User: The target is a DUF3127 domain-containing protein, possibly just one domain of it, and the binder is an antibody Fv.

Target sequence: MEIKGRVVANLGVQKGRSKAGNEWSKATVVVEYGDQYPKKIALDNMKNADSFGALEVGTEGTFHIEVESREFNGRWYTSVNCWKWETTQQAPAQPVQQPVYQQTQAPKDDMGDPLPF

Starting Fv: VH: EVQLQESGPSLVKPSQTLSLTCSVTGDSVTSNLWSWIRKFPGNKLEYMGYISESGSAYYHPSLKSRISITRDTSKNQYYLQLNSVTTEDTATYYCASGNLKVWGAGTTVTVSS VL: DIVLTQSPATLSVTPGDSVSLSCRASQSINNKLHWYQQKSHESPRLLIKYASQSMSGIPSRFSGSGSGTDFTLSINSVETEDFGMYFCQQAFELPRTFGGGTKLEIK

This is the structural model for those sequences.
């Protein structure tokens, strides 16, 4: 699934630690897309958070996403994971090619810990 | 190595259209984001908008109804049009790279009867 | 829009003094804050990007610090060439916005 748009906000990199003690990082940017009725969507990346969080506002690109929901206390929370992006901001602005065994899914840590959202 | 230079009129009458040109050397107008910024009397800076690599533009919301940013790839130039100007549009106008690292020298435009 | 408030508006100093210029954002902008110098009859020059990263060729007497809402540009031992305007600029969201500036002038 792809979204073509521009970065309108960069919420930065959030850091934390899982129950197993592993550190994690998550970068969030807001992309505006759509021609006539522009919409905004927050995109997350955990695997390459430093590179994703370095995207400058105003950058245009194609963002490859995976949408996933997780249940917590009877409520469902949806996240939008951007696992690949193609921009002209800087090299390497996108992650390495899509790995068969890992990058085709919404992000999750190796220890099975849930994402904080 | 990248150089930007503004050109255009220094005096524009109220209600007219302000038109400015930015000439780009050392880079292609299609290879970067290219911005317009203005500085009012009293040193207030305003980011006006940009044109992207694809030729699409972003405009400051307060200007969206009367601003246009376009380009000519064969001349390696990009342009500002600001319609229906008033004396409040008197400012020094700058072109700049999208990361605002490289700036032109600026051109002062006075809007006066 | 994110408002950046710079203080003081004017800072009068003698060459050799050390000074600090303040920029406060109306909301957290993480480290997405840049500092520019503009001398008379010149265009702005980017000094510091991302709150603390000095641009190539900027004298070491310039340094930036802060994150979130409070940012500082420090000049250790001001030189005569440093007099002019200083602006902060946020790159956290569109539209990009600038502070009102601080004038650094000779006492």
């Amino acid at each position: 699934m792809e979204i073509k748009g521009r970065v309108v906000a960069n919420l930065g990199v959030q850091k934390g630690r899982s129950k197993a003690g592993n550190e994690w990082s998550k970068a969030t940017v807001v992309v505006e897309y759509g021609d006539q009725y522009p919409k905004k969507i927050a995109l997350d990346n955990m695997k390459n958070a430093d590179s994703f969080g370095a995207l400058e506002v105003g950058t245009e690109g194609t963002f490859h996403i995976e949408v996933e929901s997780r249940e917590f206390n009877g409520r469902w929370y949806t996240s939008v994971n951007c696992w690949k992006w193609e921009t002209t901001q800087q090299a390497p602005a996108q992650p390495v090619q899509q790995p068969v065994y890992q990058q085709t899914q919404a992000p999750k840590d190796d220890m099975g810990d849930p994402l904080p959202f | 190595e990248v150089q930007l230079q503004e050109s255009g009129p220094s005096l524009v009458k109220p209600s007219q259209t302000l038109s400015l040109t930015c000439s780009v050397t050392g880079d292609s107008v299609t290879s970067n984001l290219w911005s317009w910024i203005r500085k009012f009397p009293g040193n207030k800076l305003e980011y006006m908008g940009y044109i992207s690599e694809s030729g699409s533009a972003y405009y400051h919301p307060s200007l969206k109804s009367r601003i246009s940013i376009t380009r000519d790839t064969s001349k390696n130039q990009y342009y500002l049009q600001l319609n229906s100007v008033t004396t409040e549009d008197t400012a020094t106008y700058y072109c700049a790279s999208g990361n605002l690292k490289v700036w032109g020298a600026g051109t002062t435009v006075t809007v006066s009867s | 829009d994110i408002v950046l408030t710079q203080s003081p508006a004017t800072l009068s100093v003698t060459p050799g003094d050390s000074v600090s210029l303040s920029c406060r954002a109306s909301q957290s902008i993480n480290n997405k804050l840049h500092w520019y110098q503009q001398k008379s009859h010149e265009s702005p020059r980017l000094l510091i990007k991302y709150a603390s990263q000095s641009m190539s060729g900027i004298p070491s007497r310039f340094s930036g610090s802060g994150s979130g809402t409070d940012f500082t540009l420090s000049i250790n031992s001001v030189e005569t060439e440093d007099f002019g305007m200083y602006f902060c600029q946020q790159a956290f969201e569109l539209p990009r916005t600038f502070g009102g500036g601080t004038k650094l002038e000779i006492k």

What is the site like?

Model: It centers on two stretches of the target: a strand region running from Arg6 through Leu11, and a loop leading into a strand, from Glu56 to Glu60. Gly53 and Thr88 also meet the binder. The site mixes charges, small hydrophobic side chains and exposed backbone. Numbering is sequential along each chain, not by an antibody scheme. All structures and binding effects here are computed, and nothing is measured.

User: Starting from that design, what do heavy-chain S56F and Y58W do with light-chain N30G?

Model: In CDR-H2, Ser56 hydrogen-bonds to target Glu60 and Tyr58 rests against target Arg6; in CDR-L1, Asn30 bonds to the target's Leu11 backbone. Computed binding is about unchanged, so the start remains the running best. Phe56 now lies against Arg6, while Trp58 and Gly30 make no lasting contact. The new ring contact may offset the losses.

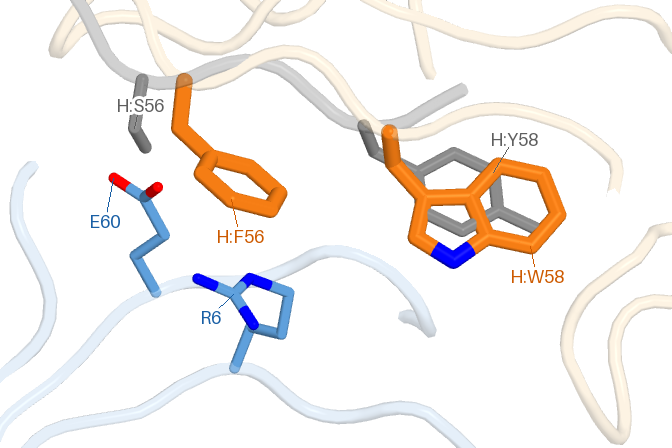
Heavy-chain S56F and Y58W near Arg6 and Glu60, with old side chains gray, new ones orange and target residues blue. These views use one predicted model apiece and draw its polar contacts as dashes; some don't hold up in repeat predictions, and the text doesn't count them.

User: What about heavy-chain Y50D with light-chain Y50F?

Model: The heavy-chain tyrosine covers target Gly58 and bonds to its backbone, and the light-chain one, in CDR-L2, bonds to target Glu56. The variant is disfavored by the calculation. Asp50 forms a salt bridge with target Arg6 and Phe50 touches target Ala54, but these apparently cannot repay the lost tyrosine interactions. Heavy-chain Leu33 and Ser56 lose their contacts too.

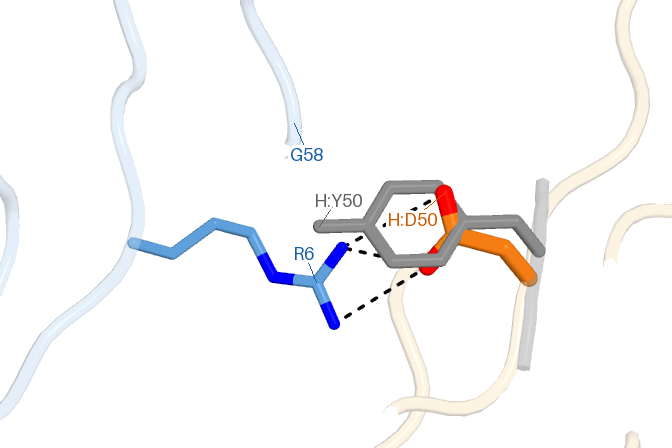
Heavy-chain Y50D with target Arg6 and Gly58.

User: And heavy-chain A57H and Y58F with light-chain R96K?

Model: Heavy-chain Ala57 grazes target Arg6, which Tyr58 leans on. Arg96, in CDR-L3, forms a salt bridge with target Glu56 and both touches Val57 and bonds to its backbone. This variant comes out far behind in the prediction. It has no reliable placement, so the responsible mutation cannot be identified.

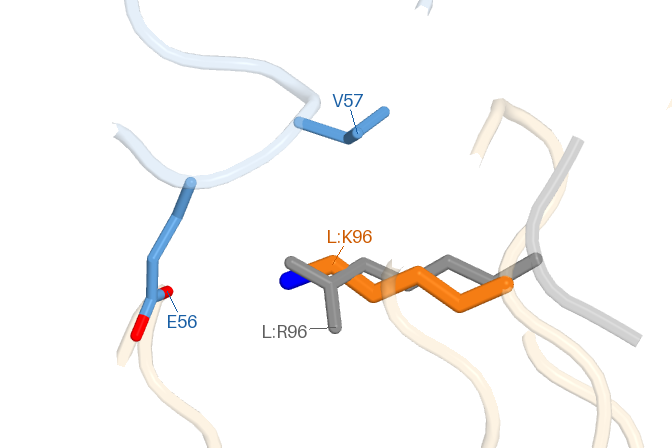
Light-chain R96K with target Glu56 and Val57.

User: How does heavy-chain L33R fare alone?

Model: Leu33, in CDR-H1, sits against target Gly58. Computed binding goes down, and the binding geometry becomes uncertain. Despite the glutamates nearby on the target, a charged side chain may be a poor match for the bare surface of a glycine.

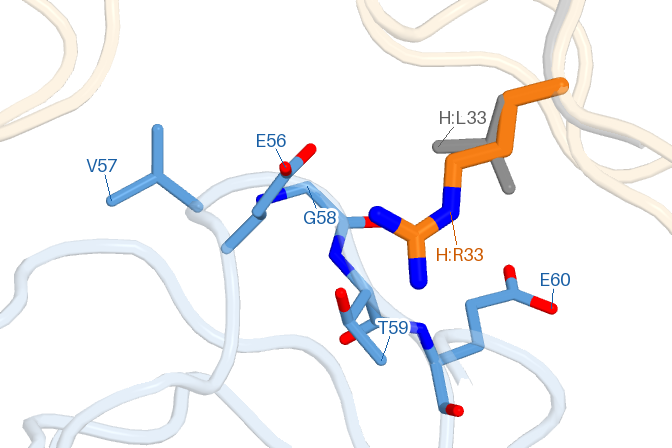
Heavy-chain L33R laid onto the earlier design's pose, with target Glu56 through Glu60.

User: What about light-chain E93Y?

Model: Glu93, in CDR-L3, lies against target Ala9. Tyrosine here is predicted to destabilize the complex greatly, leaving no dependable pose. A bulky ring might disturb its neighbors, light-chain Phe92 and Leu94, whose backbones hydrogen-bond to the target strand.

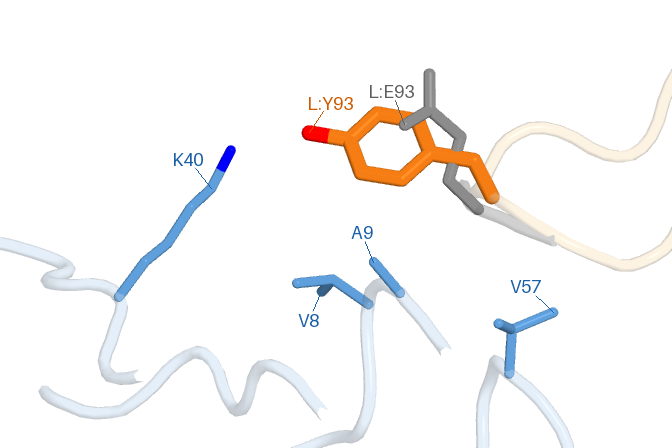
Light-chain E93Y with target Val8, Ala9, Lys40 and Val57.

User: Suppose heavy-chain A57F and Y58W come with light-chain Y50I?

Model: Heavy-chain Ala57 and Tyr58 are beside target Arg6, the alanine only just reaching it, and light-chain Tyr50 bonds to target Glu56. The result is a much poorer predicted binder, with an unresolved interface. Trp58 was tolerated in an earlier combination, which tentatively points to the added bulk of Phe57 or the loss of the light-chain tyrosine.

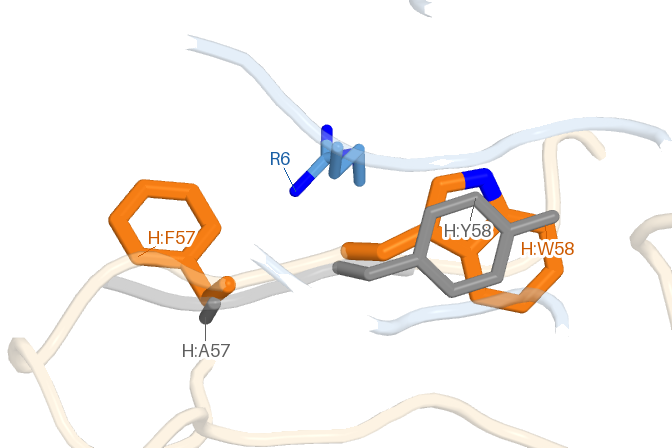
Heavy-chain Y58W and A57F laid onto the earlier design's pose, near target Arg6.

User: What happens with light-chain Y50R and R96L?

Model: Both original residues engage target Glu56, Tyr50 by a hydrogen bond and Arg96 by a salt bridge; Arg96 also holds Val57. The pair comes out behind in the prediction. Its placement is too uncertain to show whether the new arginine reaches Glu56.

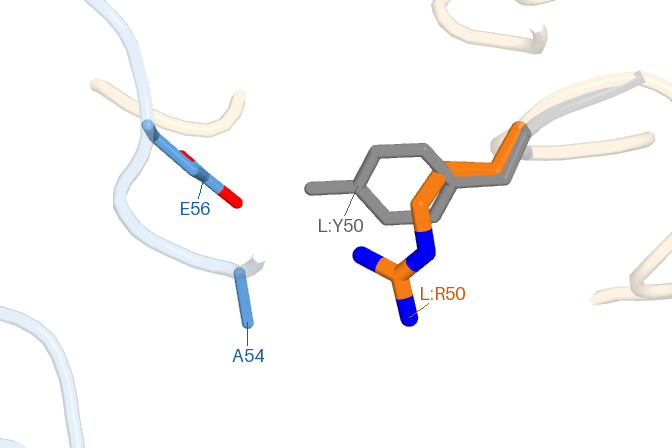
Light-chain Y50R laid onto the earlier design's pose, with target Ala54 and Glu56.

User: And light-chain R96L by itself?

Model: This removes the arginine's links to target Glu56 and Val57 while keeping light-chain Tyr50. It is favored by the calculation and becomes the running best. Leu96 only brushes Val57, so the contacts don't explain the gain. Possibly burying the arginine costs more than its salt bridge returns. The comparison also implicates Y50R in the previous result.

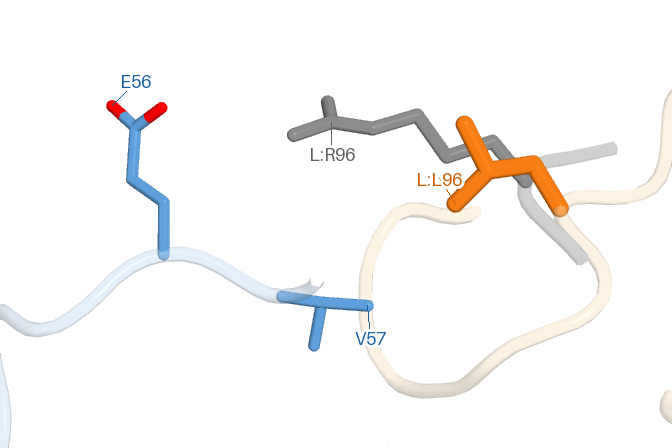
Light-chain R96L with target Glu56 and Val57.

User: Building on that, what about heavy-chain N99S with light-chain L94W?

Model: Asn99, in CDR-H3, has no persistent target contact. Light-chain Leu94 pairs backbone to backbone with target Val8 and touches Val8 and Val57. Computed binding goes up, and both mutations join the running best. Trp94 keeps the Val8 interactions but not the Val57 contact, and Ser99 stays off the target. Heavy-chain Tyr58 now touches and bonds to target Glu60, although heavy-chain Glu53 also approaches that like charge. A slight repositioning may help, but neither mutation can be credited alone.

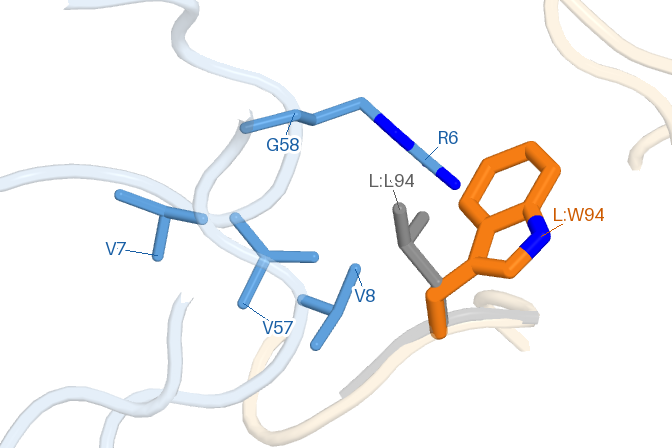
Light-chain L94W with target Arg6, Val7, Val8, Val57 and Gly58.

User: How about light-chain Y50P and E93G?

Model: Tyr50 bonds to target Glu56, and Glu93 touches target Ala9. The calculation strongly disfavors this variant and gives no trustworthy arrangement. Proline restricts a backbone and glycine loosens it, so either could distort its loop.

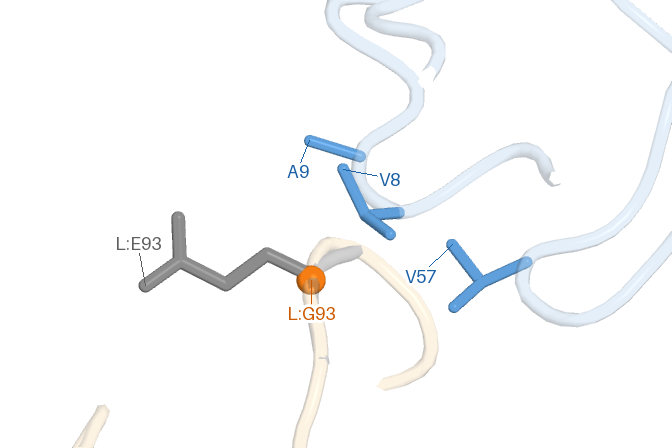
Light-chain E93G with target Val8, Ala9 and Val57.

User: What do heavy-chain E53S and Y58V do?

Model: Glu53, in CDR-H2, touches and hydrogen-bonds to target Thr88 while sitting near Glu60. Tyr58 spans target Arg6 and Glu60, bonding to the latter. Computed binding falls steeply, and the pose is uncertain. The shorter side chains probably lose more in reach than they gain by easing charge repulsion.

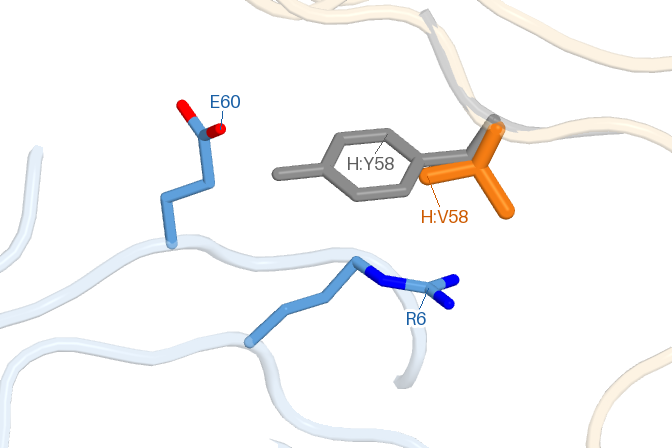
Heavy-chain Y58V laid onto the earlier design's pose, with target Arg6 and Glu60.

User: And light-chain N30M with W94Q?

Model: Asn30 skims target Leu11 and Gly12, while Trp94 lies on target Val8 and pairs with its backbone. This is a far poorer predicted binder, without a settled position. Glutamine could still make the backbone bond, so the loss of a hydrophobic side chain is a plausible cause, though Met30 may contribute.

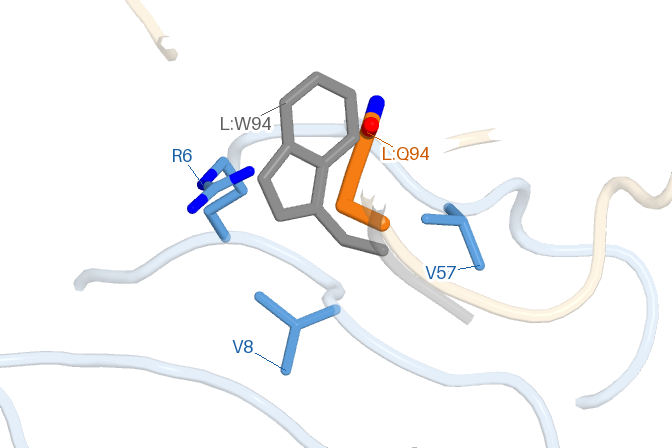
Light-chain W94Q laid onto the earlier design's pose, with target Arg6, Val8 and Val57.

User: What about heavy-chain Y50A and E53F?

Model: Tyr50 covers target Gly58 and bonds to its backbone, and Glu53 bonds to target Thr88. Together the mutations are predicted to destabilize the complex severely. No reliable contacts emerge, but neither new side chain can hydrogen-bond, and alanine would probably leave Gly58 uncovered.

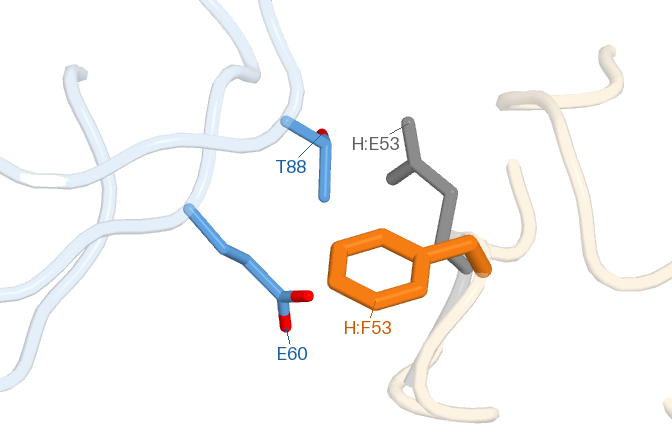
Heavy-chain E53F laid onto the earlier design's pose, with target Glu60 and Thr88.

User: How does heavy-chain E53D do with light-chain A91K?

Model: Glu53 reaches target Thr88, close to Glu60, and Ala91, in CDR-L3, has a faint contact with target Val57. The variant lands far behind in the prediction, with its geometry in doubt. Aspartate may fall short of Thr88 while keeping the repulsive charge, or lysine may crowd the valine.

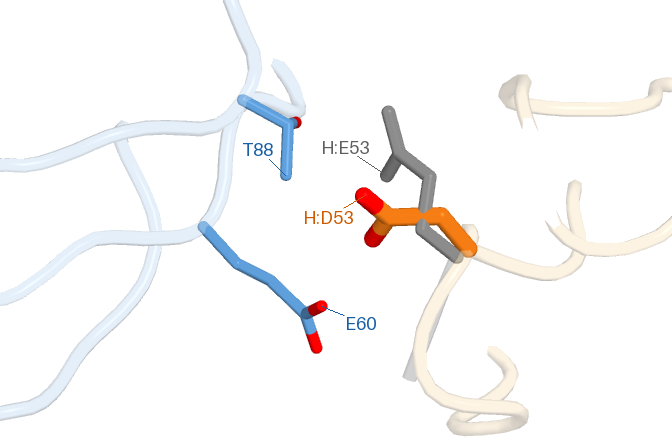
Heavy-chain E53D laid onto the earlier design's pose, with target Glu60 and Thr88.

User: What of heavy-chain L33M with light-chain K32R?

Model: By now Leu33 only grazes target Gly58, and Lys32, in CDR-L1, rests on target Asn10. The pair is predicted to stabilize the complex and is carried forward. Met33 lies against target Glu56 and Gly58, while Arg32 touches target Gly12 and bonds to the Gly53 backbone. Light-chain Tyr50 loses its Glu56 bond. Methionine's uncharged reach and arginine's ability to bond to backbone carbonyls may both help.

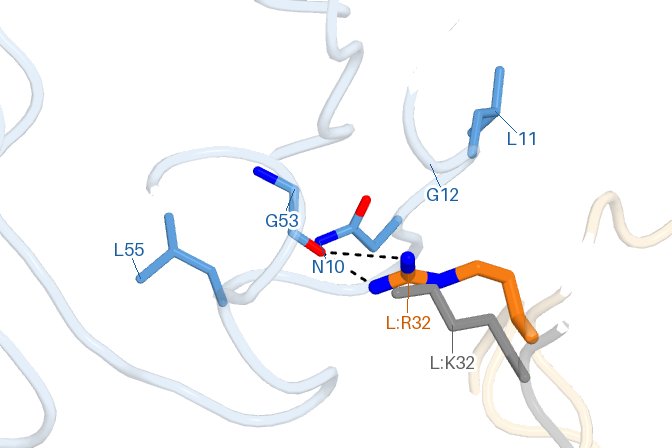
Light-chain K32R with target Asn10, Leu11, Gly12, Gly53 and Leu55.

User: What happens with light-chain N30Y, A91V and F92Y?

Model: Asn30 now bonds to the target backbone at Leu11 and Val13, and Ala91 lightly touches Asn10 and Val57. Phe92 pairs with the target's Asn10 backbone and rests on Leu11. The variant comes out ahead in the prediction and becomes the running best. Both tyrosines lie against Leu11, Tyr92 also covers Asn10 and keeps the backbone bond, and Val91 just reaches Val57. Enclosing the leucine with rings may outweigh Asn30's lost bonds, though the mutations' shares are unknown.

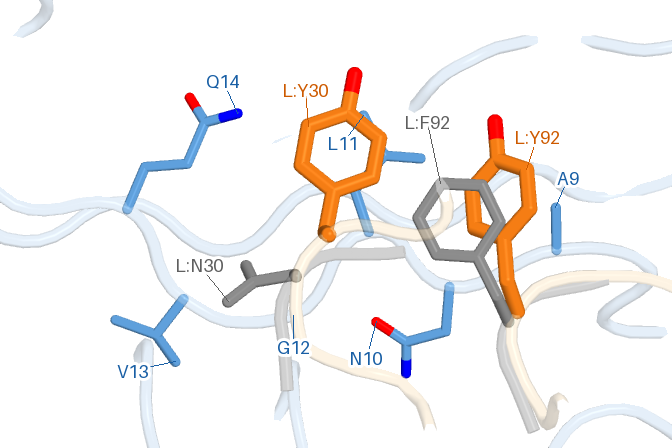
Light-chain F92Y and N30Y with target Ala9 through Gln14.

User: And heavy-chain Y58F with light-chain Y92G?

Model: Tyr58 touches target Arg6 and Glu60 and bonds to Glu60; Tyr92 covers target Asn10 and Leu11 and pairs with the Asn10 backbone. Computed binding goes down. Phe58 keeps the packing without the hydrogen bond, whereas Gly92 keeps the backbone bond without the packing. Heavy-chain Met33 also loses its contacts, and heavy-chain Tyr50 its bond to Arg6. The hydroxyl, the light-chain ring or both seem to matter.

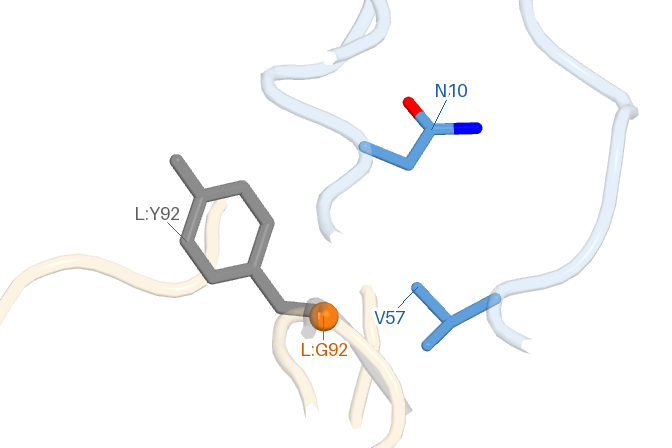
Light-chain Y92G, with the old binder laid onto the new pose, near target Asn10 and Val57.

User: What about light-chain Y30F and E93L?

Model: Tyr30 rests on target Leu11, and Glu93 on target Ala9. The prediction is roughly level, so the running best stands. Phe30 keeps the Leu11 contact, and Leu93 skims target Val8 and Ala9. Light-chain Tyr92 and Trp94 add contacts with Ala9 and Val8, respectively. Unless effects cancel, neither Tyr30's hydroxyl nor Glu93's charge is essential.

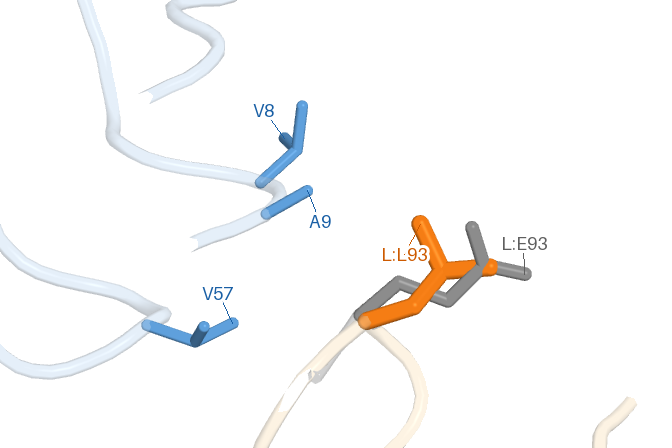
Light-chain E93L with target Val8, Ala9 and Val57.

User: Which design is best overall?

Model: The one with heavy-chain L33M and N99S and light-chain N30Y, K32R, A91V, F92Y, L94W and R96L. It is a far better predicted binder than the start, with a confidently modelled interface.

Final Fv: VH: EVQLQESGPSLVKPSQTLSLTCSVTGDSVTSNMWSWIRKFPGNKLEYMGYISESGSAYYHPSLKSRISITRDTSKNQYYLQLNSVTTEDTATYYCASGSLKVWGAGTTVTVSS VL: DIVLTQSPATLSVTPGDSVSLSCRASQSIYNRLHWYQQKSHESPRLLIKYASQSMSGIPSRFSGSGSGTDFTLSINSVETEDFGMYFCQQVYEWPLTFGGGTKLEIK

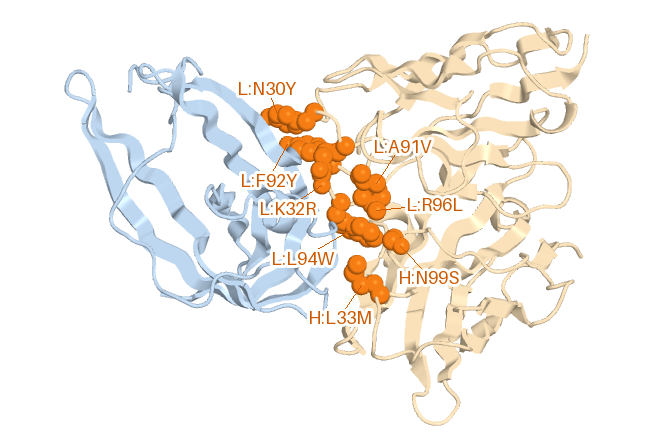
The final complex, with the target pale blue, the binder pale orange and side chains that differ from the start as orange spheres.

User: What does this target want from a binder?

Model: The predictions favor a CDR-L3 whose backbone pairs with target Val8 and Asn10, through light-chain Trp94 and Tyr92. They favor aromatic rings at light-chain positions 30 and 92 around target Leu11, light-chain Arg32 reaching the target backbone at Asn10 and Gly53, and leucine over arginine at light-chain 96, beside target Val57.

On the heavy chain, they favor uncharged Met33 and Tyr50 over target Gly58, hydroxyls from Ser52, Ser54 and Tyr58 around target Glu60, and Glu53 reaching target Thr88. The two tyrosines also engage target Arg6. Many of these preferences rest on combined mutations or retained contacts.

The clearest things to avoid are arginine at heavy-chain 33 or light-chain 50 and tyrosine at light-chain 93. Less certainly, the predictions disfavor shrinking the heavy-chain tyrosines, replacing heavy-chain Glu53, enlarging heavy-chain Ala57 or putting glycine into CDR-L3. Overall, they favor close packing and hydrogen bonds over salt bridges at this site.